Designing an antibody Fv against a MafI family immunity protein

The site on this MafI family immunity protein, from Pseudomonadota, poses a problem of mixed chemistry. Its largely helical surface sets glutamates and basic residues beside exposed hydrophobic side chains, so a binder must cover the nonpolar patches without stranding the charges around them. Every structure and outcome here comes from computational prediction, and no binding has been measured.

Target sequence: MSNFDVIESLFSELAIAAGSELSESERAEIQSFIDVGEYGVALETAVDIYAEEKKIPSAEVVTLIEKLALEMSMEPESVLRRFAA

Starting Fv: VH: DVQLQESGPSLVKPSQTLSLTCSVTGDSVDDDFWSWIRKFPGNRLEYMGYVFFPILEYYNPSLKSRISITRDTSKNQYYLDLNSVTTEDTATYYCANYSGRYWGQGTLVTVSA VL: DIVLTQSPATLSVTPGNSVSLSCRASQSVDIMLHWYQQKSHESPRLLIKYAKTSVSGIPSRFSGSGSGTDFTLSINSVETEDFGMYFCQQFDALDLTFGGGTKLEIK

Computed backbone of the complex, before any changes:
Amino acid sequence: MSNFDVIESLFSELAIAAGSELSESERAEIQSFIDVGEYGVALETAVDIYAEEKKIPSAEVVTLIEKLALEMSMEPESVLRRFAA
Amino acid sequence: DVQLQESGPSLVKPSQTLSLTCSVTGDSVDDDFWSWIRKFPGNRLEYMGYVFFPILEYYNPSLKSRISITRDTSKNQYYLDLNSVTTEDTATYYCANYSGRYWGQGTLVTVSA
Amino acid sequence: DIVLTQSPATLSVTPGNSVSLSCRASQSVDIMLHWYQQKSHESPRLLIKYAKTSVSGIPSRFSGSGSGTDFTLSINSVETEDFGMYFCQQFDALDLTFGGGTKLEIK
């Protein structure tokens, strides 16, 4: 599997794990960045939505965010600290 | 530099609530995922839970009905409350951040009649 | 529950020799696994994060490998300050657990 295939698979798992916590428009916003290959922006957008909307991520969502950060060579700790925004 | 320090009682009676404090310096209790871990006699470690305040939390399913992790932002502290303790809760308790980079020194709590 | 089985339980080694410590998970934890060292009367110290990523301030003789269910911590040329307990810890979404530990001791 290519790195892009792995990243997109993880985003698909994230969408499933997030479930109804994300609205249709929020999922579409994240997906729009995925579709144009802006994966880092997509991930940061997902975390920012949780933080701004005061949504409670499950442990599974948190873990998938970490996995995505690693696949994109982003520091997981820096991505997770965005929940404080 | 980030430092963590546990404080609280060293002896608790069965059926009481075990309450511990972690004092955080060098970071804000509002800016990381903060956790409690304990080590039983015999060197077995157990992850008790973490919280990214005010709303993100994970509790070990084995402790879910008995545990809470809370904070006081003005003191830059977070807390462990473990209800209805038994002698099996005797352990060294550590506060730590989620990544495992920062740990307190640990505090031994004995549960005994 | 995800069970982490560390082997061997005790490993005796002469300083200067290299060793490998095993951690096996009962189901896949992907790369969501940390390694810790704990010496007597000290707090755990993070050695390796996310199965293989180095941690600042940790000697380069420590390295990690593996993914899924089979993980290894390698210590090249063990030094006397390396003796103590070693734990793996997984943090896959449904569970956060530690292995039972491996005691590294002088032969």
């Amino acid at each position: 599997m290519s790195n892009f295939d792995v990243i997109e698979s993880l985003f698909s798992e994230l969408a499933i794990a997030a479930g109804s916590e994300l609205s249709e428009s929020e999922r579409a916003e994240i997906q729009s960045f995925i579709d144009v290959g802006e994966y880092g922006v997509a991930l940061e957008t997902a975390v920012d939505i949780y933080a701004e909307e005061k949504k409670i991520p499950s442990a599974e969502v948190v873990t998938l965010i970490e996995k995505l950060a690693l696949e994109m060579s982003m520091e997981p700790e820096s991505v997770l600290r965005r929940f404080a925004a | 530099d980030v430092q963590l320090q546990e404080s609280g009682p060293s002896l608790v009676k069965p059926s009481q609530t075990l309450s511990l404090t972690c004092s955080v310096t060098g970071d804000s209790v509002d800016d990381d995922f903060w956790s409690w871990i304990r080590k039983f006699p015999g060197n077995r470690l157990e992850y008790m839970g973490y919280v990214f305040f005010p709303i993100l939390e994970y509790y070990n399913p084995s402790l879910k009905s008995r545990i809470s992790i809370t904070r006081d932002t003005s003191k830059n502290q977070y807390y462990l409350d473990l209800n209805s303790v038994t002698t099996e809760d005797t352990a060294t308790y550590y506060c730590a951040n989620y990544s495992g980079r920062y740990w307190g020194q640990g505090t031994l709590v004995t549960v005994s009649a | 529950d995800i069970v982490l089985t560390q082997s061997p339980a005790t490993l005796s080694v002469t300083p200067g020799n290299s060793v490998s410590l095993s951690c096996r998970a009962s189901q896949s934890v992907d790369i969501m696994l940390h390694w810790y060292q704990q010496k007597s009367h000290e707090s755990p110290r993070l050695l390796i994060k996310y199965a293989k990523t180095s941690v600042s301030g940790i000697p380069s003789r420590f390295s990690g490998s593996g993914s899924g269910t089979d993980f290894t911590l390698s210590i090249n040329s063990v030094e006397t300050e390396d003796f103590g307990m070693y734990f793996c810890q997984q943090f896959d979404a449904l569970d956060l657990t530690f292995g039972g530990g491996t005691k590294l001791e002088i032969k």

Heavy and light chain residues carry the prefixes H: and L:, and unprefixed residues belong to the target. Numbering is sequential along each chain. Each candidate is built from and compared with the parent sequence, the best design up to that point.

In the starting model, H:Phe33 and H:Phe52 cover a patch formed by Leu80, Phe83 and Ala84, while H:Asp27 pairs with nearby Arg81. The light chain lies along the helix running from Thr63 to Leu70.

Our model suggests that H:Asp27Ile + H:Ile55Leu + H:Ser99Lys greatly hinders recognition of the target. Isoleucine cannot keep the salt bridge from H:Asp27 to Arg81, and H:Tyr98 stops packing against Glu66. H:Leu55 reaches Lys54, while H:Lys99 rests on Glu77 as the serine does, without forming an ion pair. The lost bridge is a plausible cause, though the swaps are not tested separately.

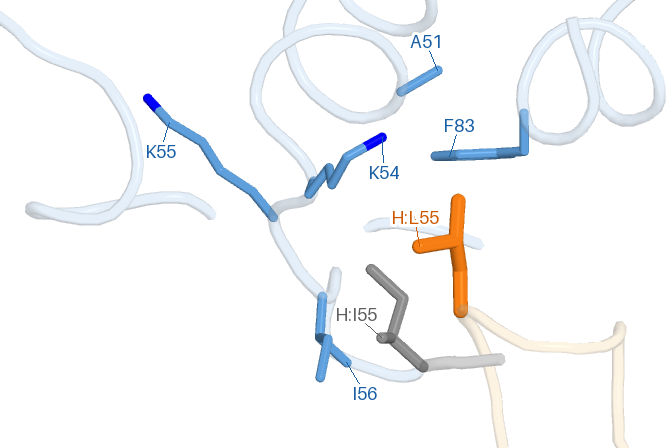
H:Ile55Leu near Lys54, Lys55 and Ile56, with the old side chain gray, the new one orange and target residues blue. The close-ups each come from a single predicted structure, whose polar contacts are dashed; the description keeps to bonds found in a majority of the models.

For H:Asp31Phe + H:Leu56Val + L:Tyr50Thr, predicted binding shows a large loss relative to the parent. The model cannot place this candidate reliably, so only the parent's contacts offer clues. There, H:Asp31 makes a backbone hydrogen bond with Arg81, and H:Leu56 touches Pro57. L:Tyr50 hydrogen-bonds to Glu66 and lies across Leu70 and Pro76, a span that threonine is probably too short to cover.

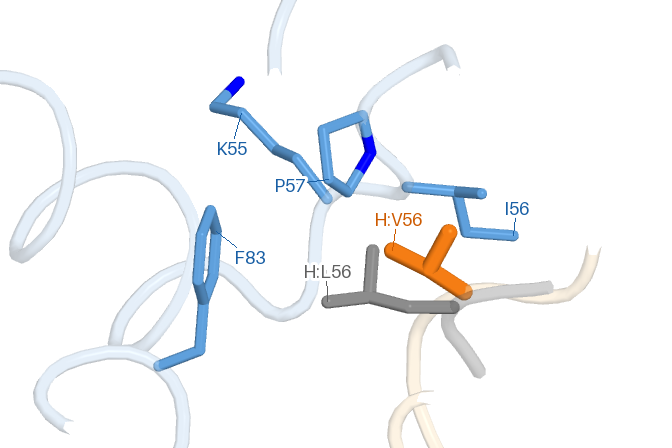
H:Leu56Val laid onto the parent's pose, beside Ile56, Pro57 and Phe83.

Carrying L:Met32Asn, the binder is predicted to interact far more weakly than the parent. No dependable pose emerges, and this swap alone is responsible. The methionine in CDR-L1 lies against Thr63, Glu66 and Lys67. Although these neighbours are polar, their side chains offer carbon surface, which a long, flexible, nonpolar residue probably covers better than a short amide.

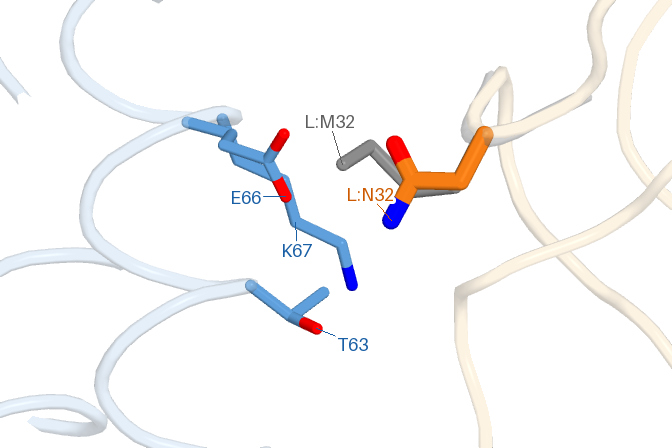
L:Met32Asn beside Thr63, Glu66 and Lys67.

The model suggests that H:Asp30Ile + L:Met32Arg + L:Ala93Asn severely impairs recognition. The binding arrangement is again uncertain. In the parent, H:Asp30 only grazes Ala84, whereas L:Ala93 touches Glu60 and makes a backbone hydrogen bond with Thr63. Arginine retains the length of L:Met32 but brings a positive charge close to Lys67, which may contribute to the loss.

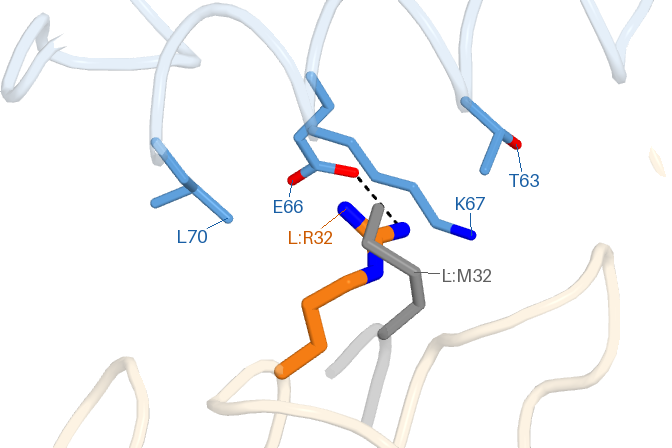
L:Met32Arg among Thr63, Glu66, Lys67 and Leu70.

With L:Ile31Tyr + L:Tyr50Trp + L:Ala93Trp, the computed result is a loss in binding. L:Trp50 covers the same residues as the tyrosine but forfeits its hydrogen bond to Glu66. L:Tyr31 loses most of the isoleucine's contact with Leu70, and L:Met32 leaves Thr63. L:Trp93 does extend to Ala59, but the added aromatic bulk seems a poor trade for the original fit.

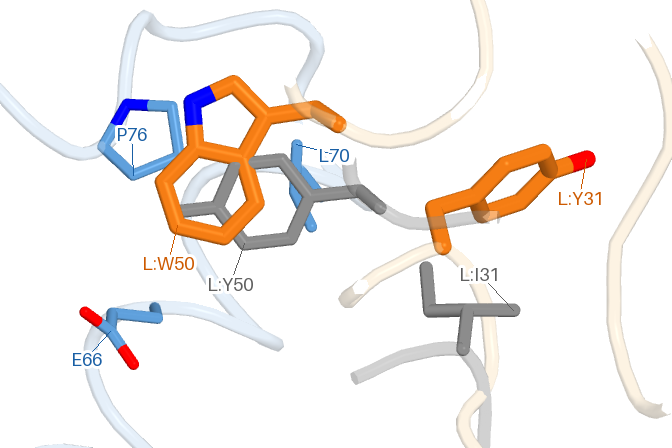
L:Tyr50Trp and L:Ile31Tyr near Glu66, Leu70 and Pro76.

Carrying H:Leu56Ile + L:Asp30Gly + L:Ala93Ser, the binder forms a weaker modelled interaction than the parent. H:Ile56 keeps Pro57 and adds Phe83. Meanwhile, glycine removes the salt bridge from L:Asp30 to Lys67, L:Ser93 makes no lasting contact, and L:Met32 slips off Thr63. Since the lost contacts all involve the light chain, the cost probably lies there.

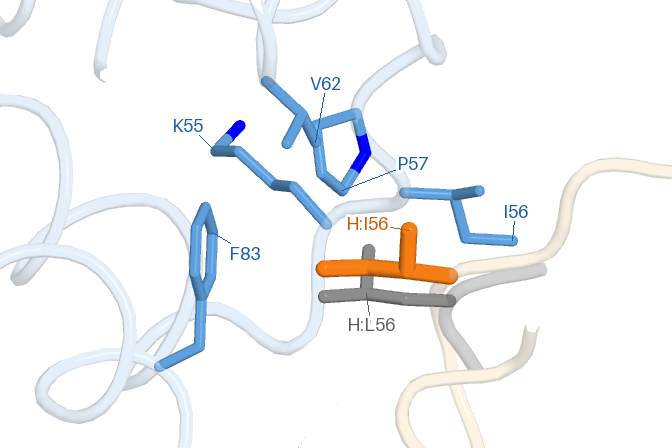
H:Leu56Ile near Pro57, Val62 and Phe83.

Our model suggests that H:Phe33Met + L:Met32Asp + L:Ala93Gln sharply reduces recognition. It finds no trustworthy pose. The swaps remove the ring that covers Leu80 and Phe83, put a carboxylate near Glu66 and enlarge the residue beside Thr63. Blame cannot be divided, but the result agrees with L:Met32 resisting polar replacement.

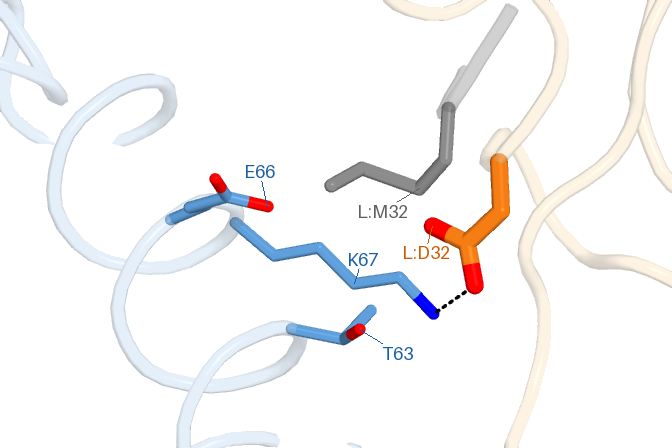
L:Met32Asp beside Thr63, Glu66 and Lys67.

For H:Asp30Glu + L:Phe91Arg + L:Leu94Pro, predicted binding shows a gain over the parent. In CDR-L3, a phenylalanine that only brushes Thr63 and Glu66 gives way to an arginine that forms a salt bridge with Glu66. L:Pro94 meets Ala59, where the leucine has no stable contact, and H:Tyr58 joins it. H:Glu30 remains peripheral, near Ala84.

There are costs: H:Tyr98 loses its packing on Glu66, and L:Asp30 leaves Lys67 to sit near the like-charged Glu71. The new ion pair and the coverage of Ala59 plausibly outweigh them, although neither is isolated. All three swaps enter the parent sequence.

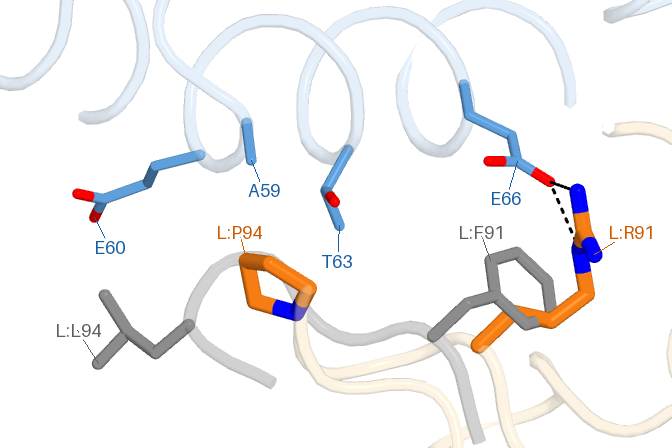
L:Phe91Arg and L:Leu94Pro beside Ala59, Glu60, Thr63 and Glu66.

Carrying L:Met32Leu, the binder is expected to interact more weakly than the new parent. Leucine touches Glu66, Lys67 and Leu70 just as methionine does in this parent, so the local contacts do not explain the loss. Elsewhere, a salt bridge between H:Arg101 and Glu77 disappears. Hydrophobicity alone seems insufficient here, and methionine's unbranched shape may matter.

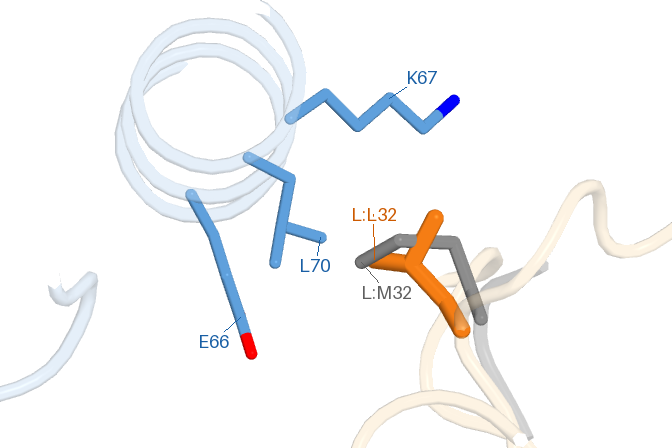
L:Met32Leu beside Glu66, Lys67 and Leu70.

The model suggests that H:Leu56Ile, this time alone, enhances recognition. The CDR-H2 side chain keeps Pro57 and trades polar Ser58 for Phe83. Moving the branch closer to the backbone appears to direct nonpolar surface toward the hydrophobic patch. This supports blaming the light chain swaps for the earlier loss, though the parent has since changed. H:Ile56 is carried forward.

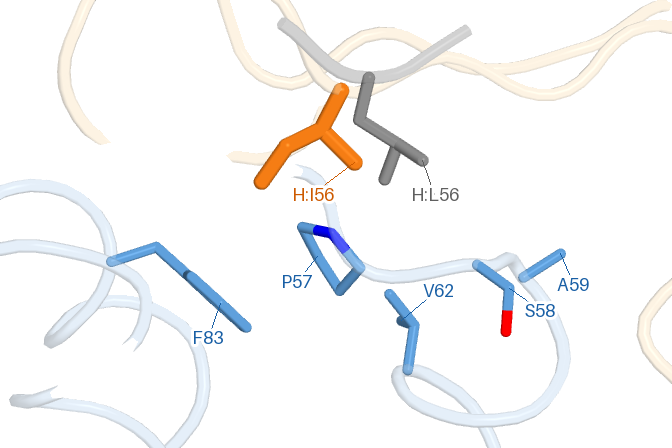
H:Leu56Ile among Pro57, Ser58, Val62 and Phe83.

With H:Phe33Tyr, computed binding falls below that of the parent. The phenylalanine in CDR-H1 packs against Val62, Leu80 and Phe83. Tyrosine gains a hydrogen bond to the Leu80 backbone but loses Phe83. Accommodating the hydroxyl probably shifts the ring, and the new bond does not appear to repay that shift.

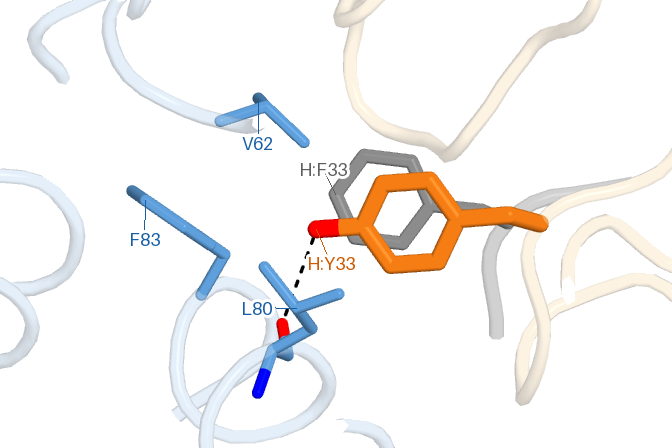
H:Phe33Tyr beside Val62, Leu80 and Phe83.

Carrying H:Phe52Trp + H:Arg101Lys + L:Ala93Arg, the binder makes a weaker predicted interaction than the parent. The larger ring finds no partners beyond Phe83 and Ala84. H:Lys101 gives up what is here a marginal arginine contact with Glu77, and L:Arg93 skims Thr63 much as alanine does. These small differences offer no clear explanation.

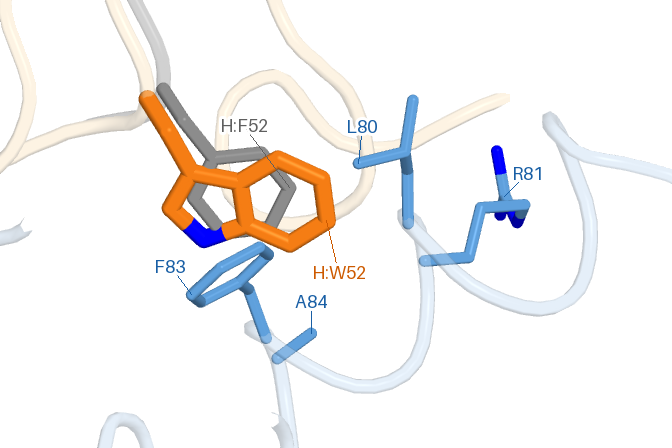
H:Phe52Trp near Leu80, Arg81, Phe83 and Ala84.

Our model suggests that H:Asp31Asn + H:Ile55Asp + L:Asp95Leu improves recognition. The contacts do not reveal why: H:Asn31 retains the backbone hydrogen bond with Arg81, H:Asp55 still touches Ile56, and neither residue at L:95 engages the target. The swaps may redistribute charge favorably, placing an acid near Lys54 and Lys55 and removing others that face a largely acidic protein. All three join the parent sequence.

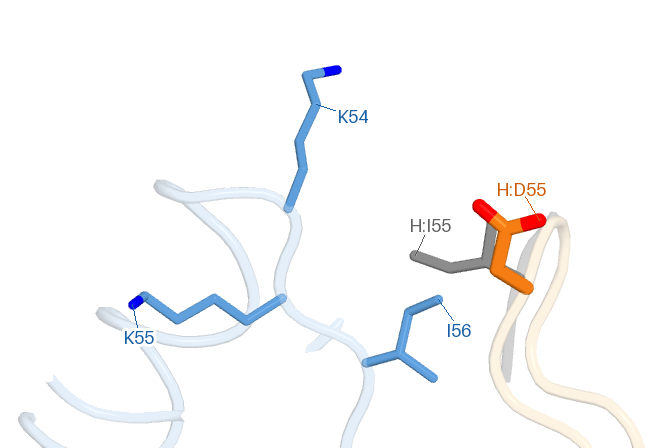
H:Ile55Asp beside Lys54, Lys55 and Ile56.

For L:Ile31Lys + L:Ala93Ser + L:Leu96Gln, predicted binding is roughly at parity with the parent. L:Lys31 exchanges packing on Leu70 for a salt bridge with Glu71. L:Asp92 gains packing on Lys67, while H:Arg101 loses its ion pair with Glu77. Position L:93 stays at the fringe of Thr63, and L:96 stays out of contact. Gains and losses may cancel, and the parent is kept.

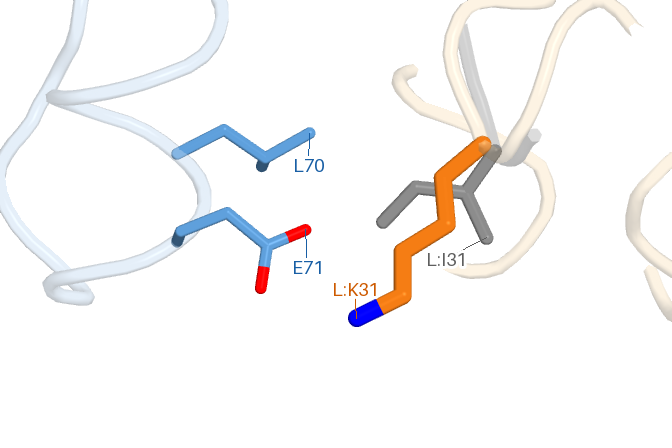
L:Ile31Lys beside Leu70 and Glu71.

Carrying only L:Ala93Ser, the binder forms a modelled interaction that about matches the parent's. Both small side chains make just a glancing contact with Thr63, so the hydroxyl apparently has little to add or disturb. Alanine stays.

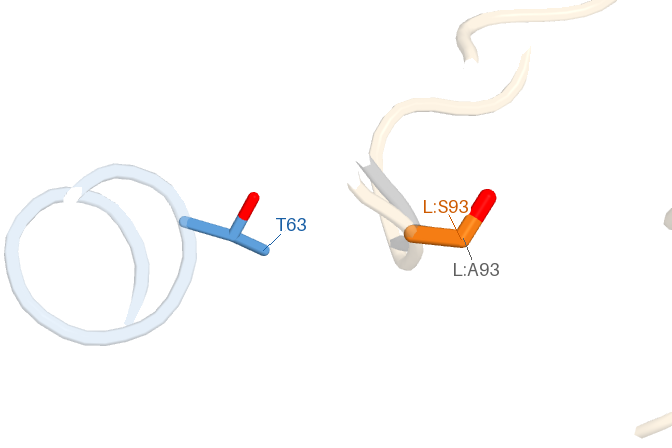
L:Ala93Ser beside Thr63.

The model suggests that H:Phe33Leu + L:Tyr50Gly + L:Arg91Ser hinders recognition. H:Leu33 loses Phe83 and scarcely reaches Val62 or Leu80. L:Gly50 abandons Glu66 and Pro76 and only skims Leu70, while L:Ser91 reduces the Glu66 salt bridge to a hydrogen bond. L:Lys49 also parts from Glu75, and L:Asp92 loses its backbone hydrogen bond with Lys67. L:Asp30 returns from Glu71 to pair with Lys67, and L:Ile31 and L:Met32 gain packing, but this apparently cannot offset shrinking such central side chains.

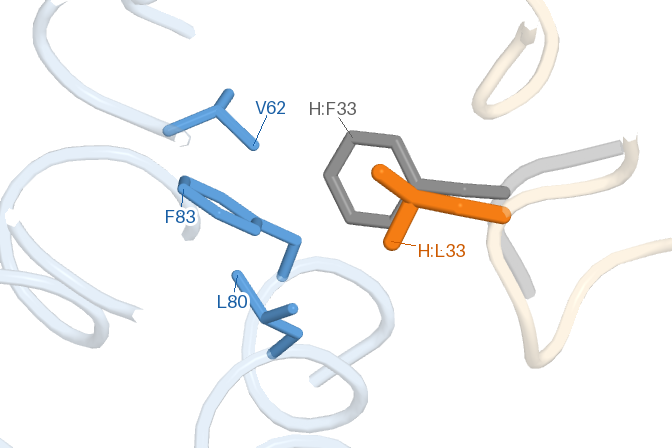
H:Phe33Leu beside Val62, Leu80 and Phe83.

The best design overall carries H:Asp30Glu + H:Asp31Asn + H:Ile55Asp + H:Leu56Ile + L:Phe91Arg + L:Leu94Pro + L:Asp95Leu. It is predicted to bind far better than the starting Fv, and its interface is modelled with confidence.

Final Fv: VH: DVQLQESGPSLVKPSQTLSLTCSVTGDSVENDFWSWIRKFPGNRLEYMGYVFFPDIEYYNPSLKSRISITRDTSKNQYYLDLNSVTTEDTATYYCANYSGRYWGQGTLVTVSA VL: DIVLTQSPATLSVTPGNSVSLSCRASQSVDIMLHWYQQKSHESPRLLIKYAKTSVSGIPSRFSGSGSGTDFTLSINSVETEDFGMYFCQQRDAPLLTFGGGTKLEIK

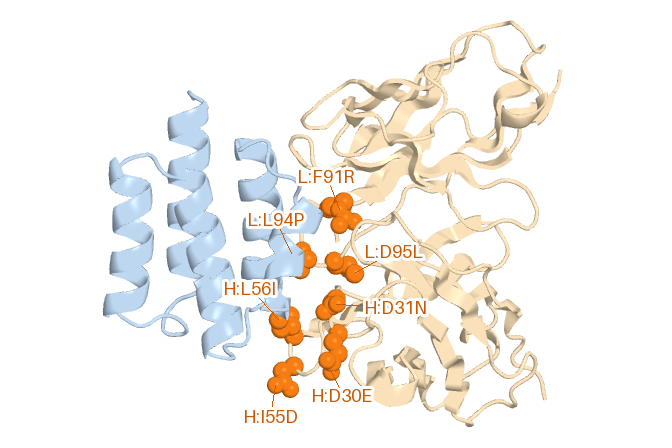
The final complex, with the target pale blue, the binder pale orange and side chains that differ from the start as orange spheres.

The predictions favor closely fitted nonpolar residues around Phe83: phenylalanine at H:33, also covering Val62 and Leu80, phenylalanine at H:52, reaching Ala84, and isoleucine at H:56, reaching Pro57. Around Glu66 they favor methionine at L:32, tyrosine at L:50 to combine a hydrogen bond with packing on Leu70 and Pro76, and arginine at L:91. Proline at L:94 covers Ala59. Of these choices, single swaps support H:Phe33, H:Ile56 and L:Met32, while the rest depend on combined changes.

Complementary charges complete the modelled interface, with H:Asp27 and H:Asp32 at Arg81, H:Arg101 at Glu77, L:Lys49 at Glu75 and L:Asp92 at Lys67. Like charges remain close between L:Asp30 and Glu71 and between H:Asp32 and Glu77. Position L:93 accepts alanine or serine in the final design. The predictions discourage replacing L:Met32, especially with a polar residue, adding a hydroxyl at H:33, and shrinking or enlarging the aromatic residues that already fit.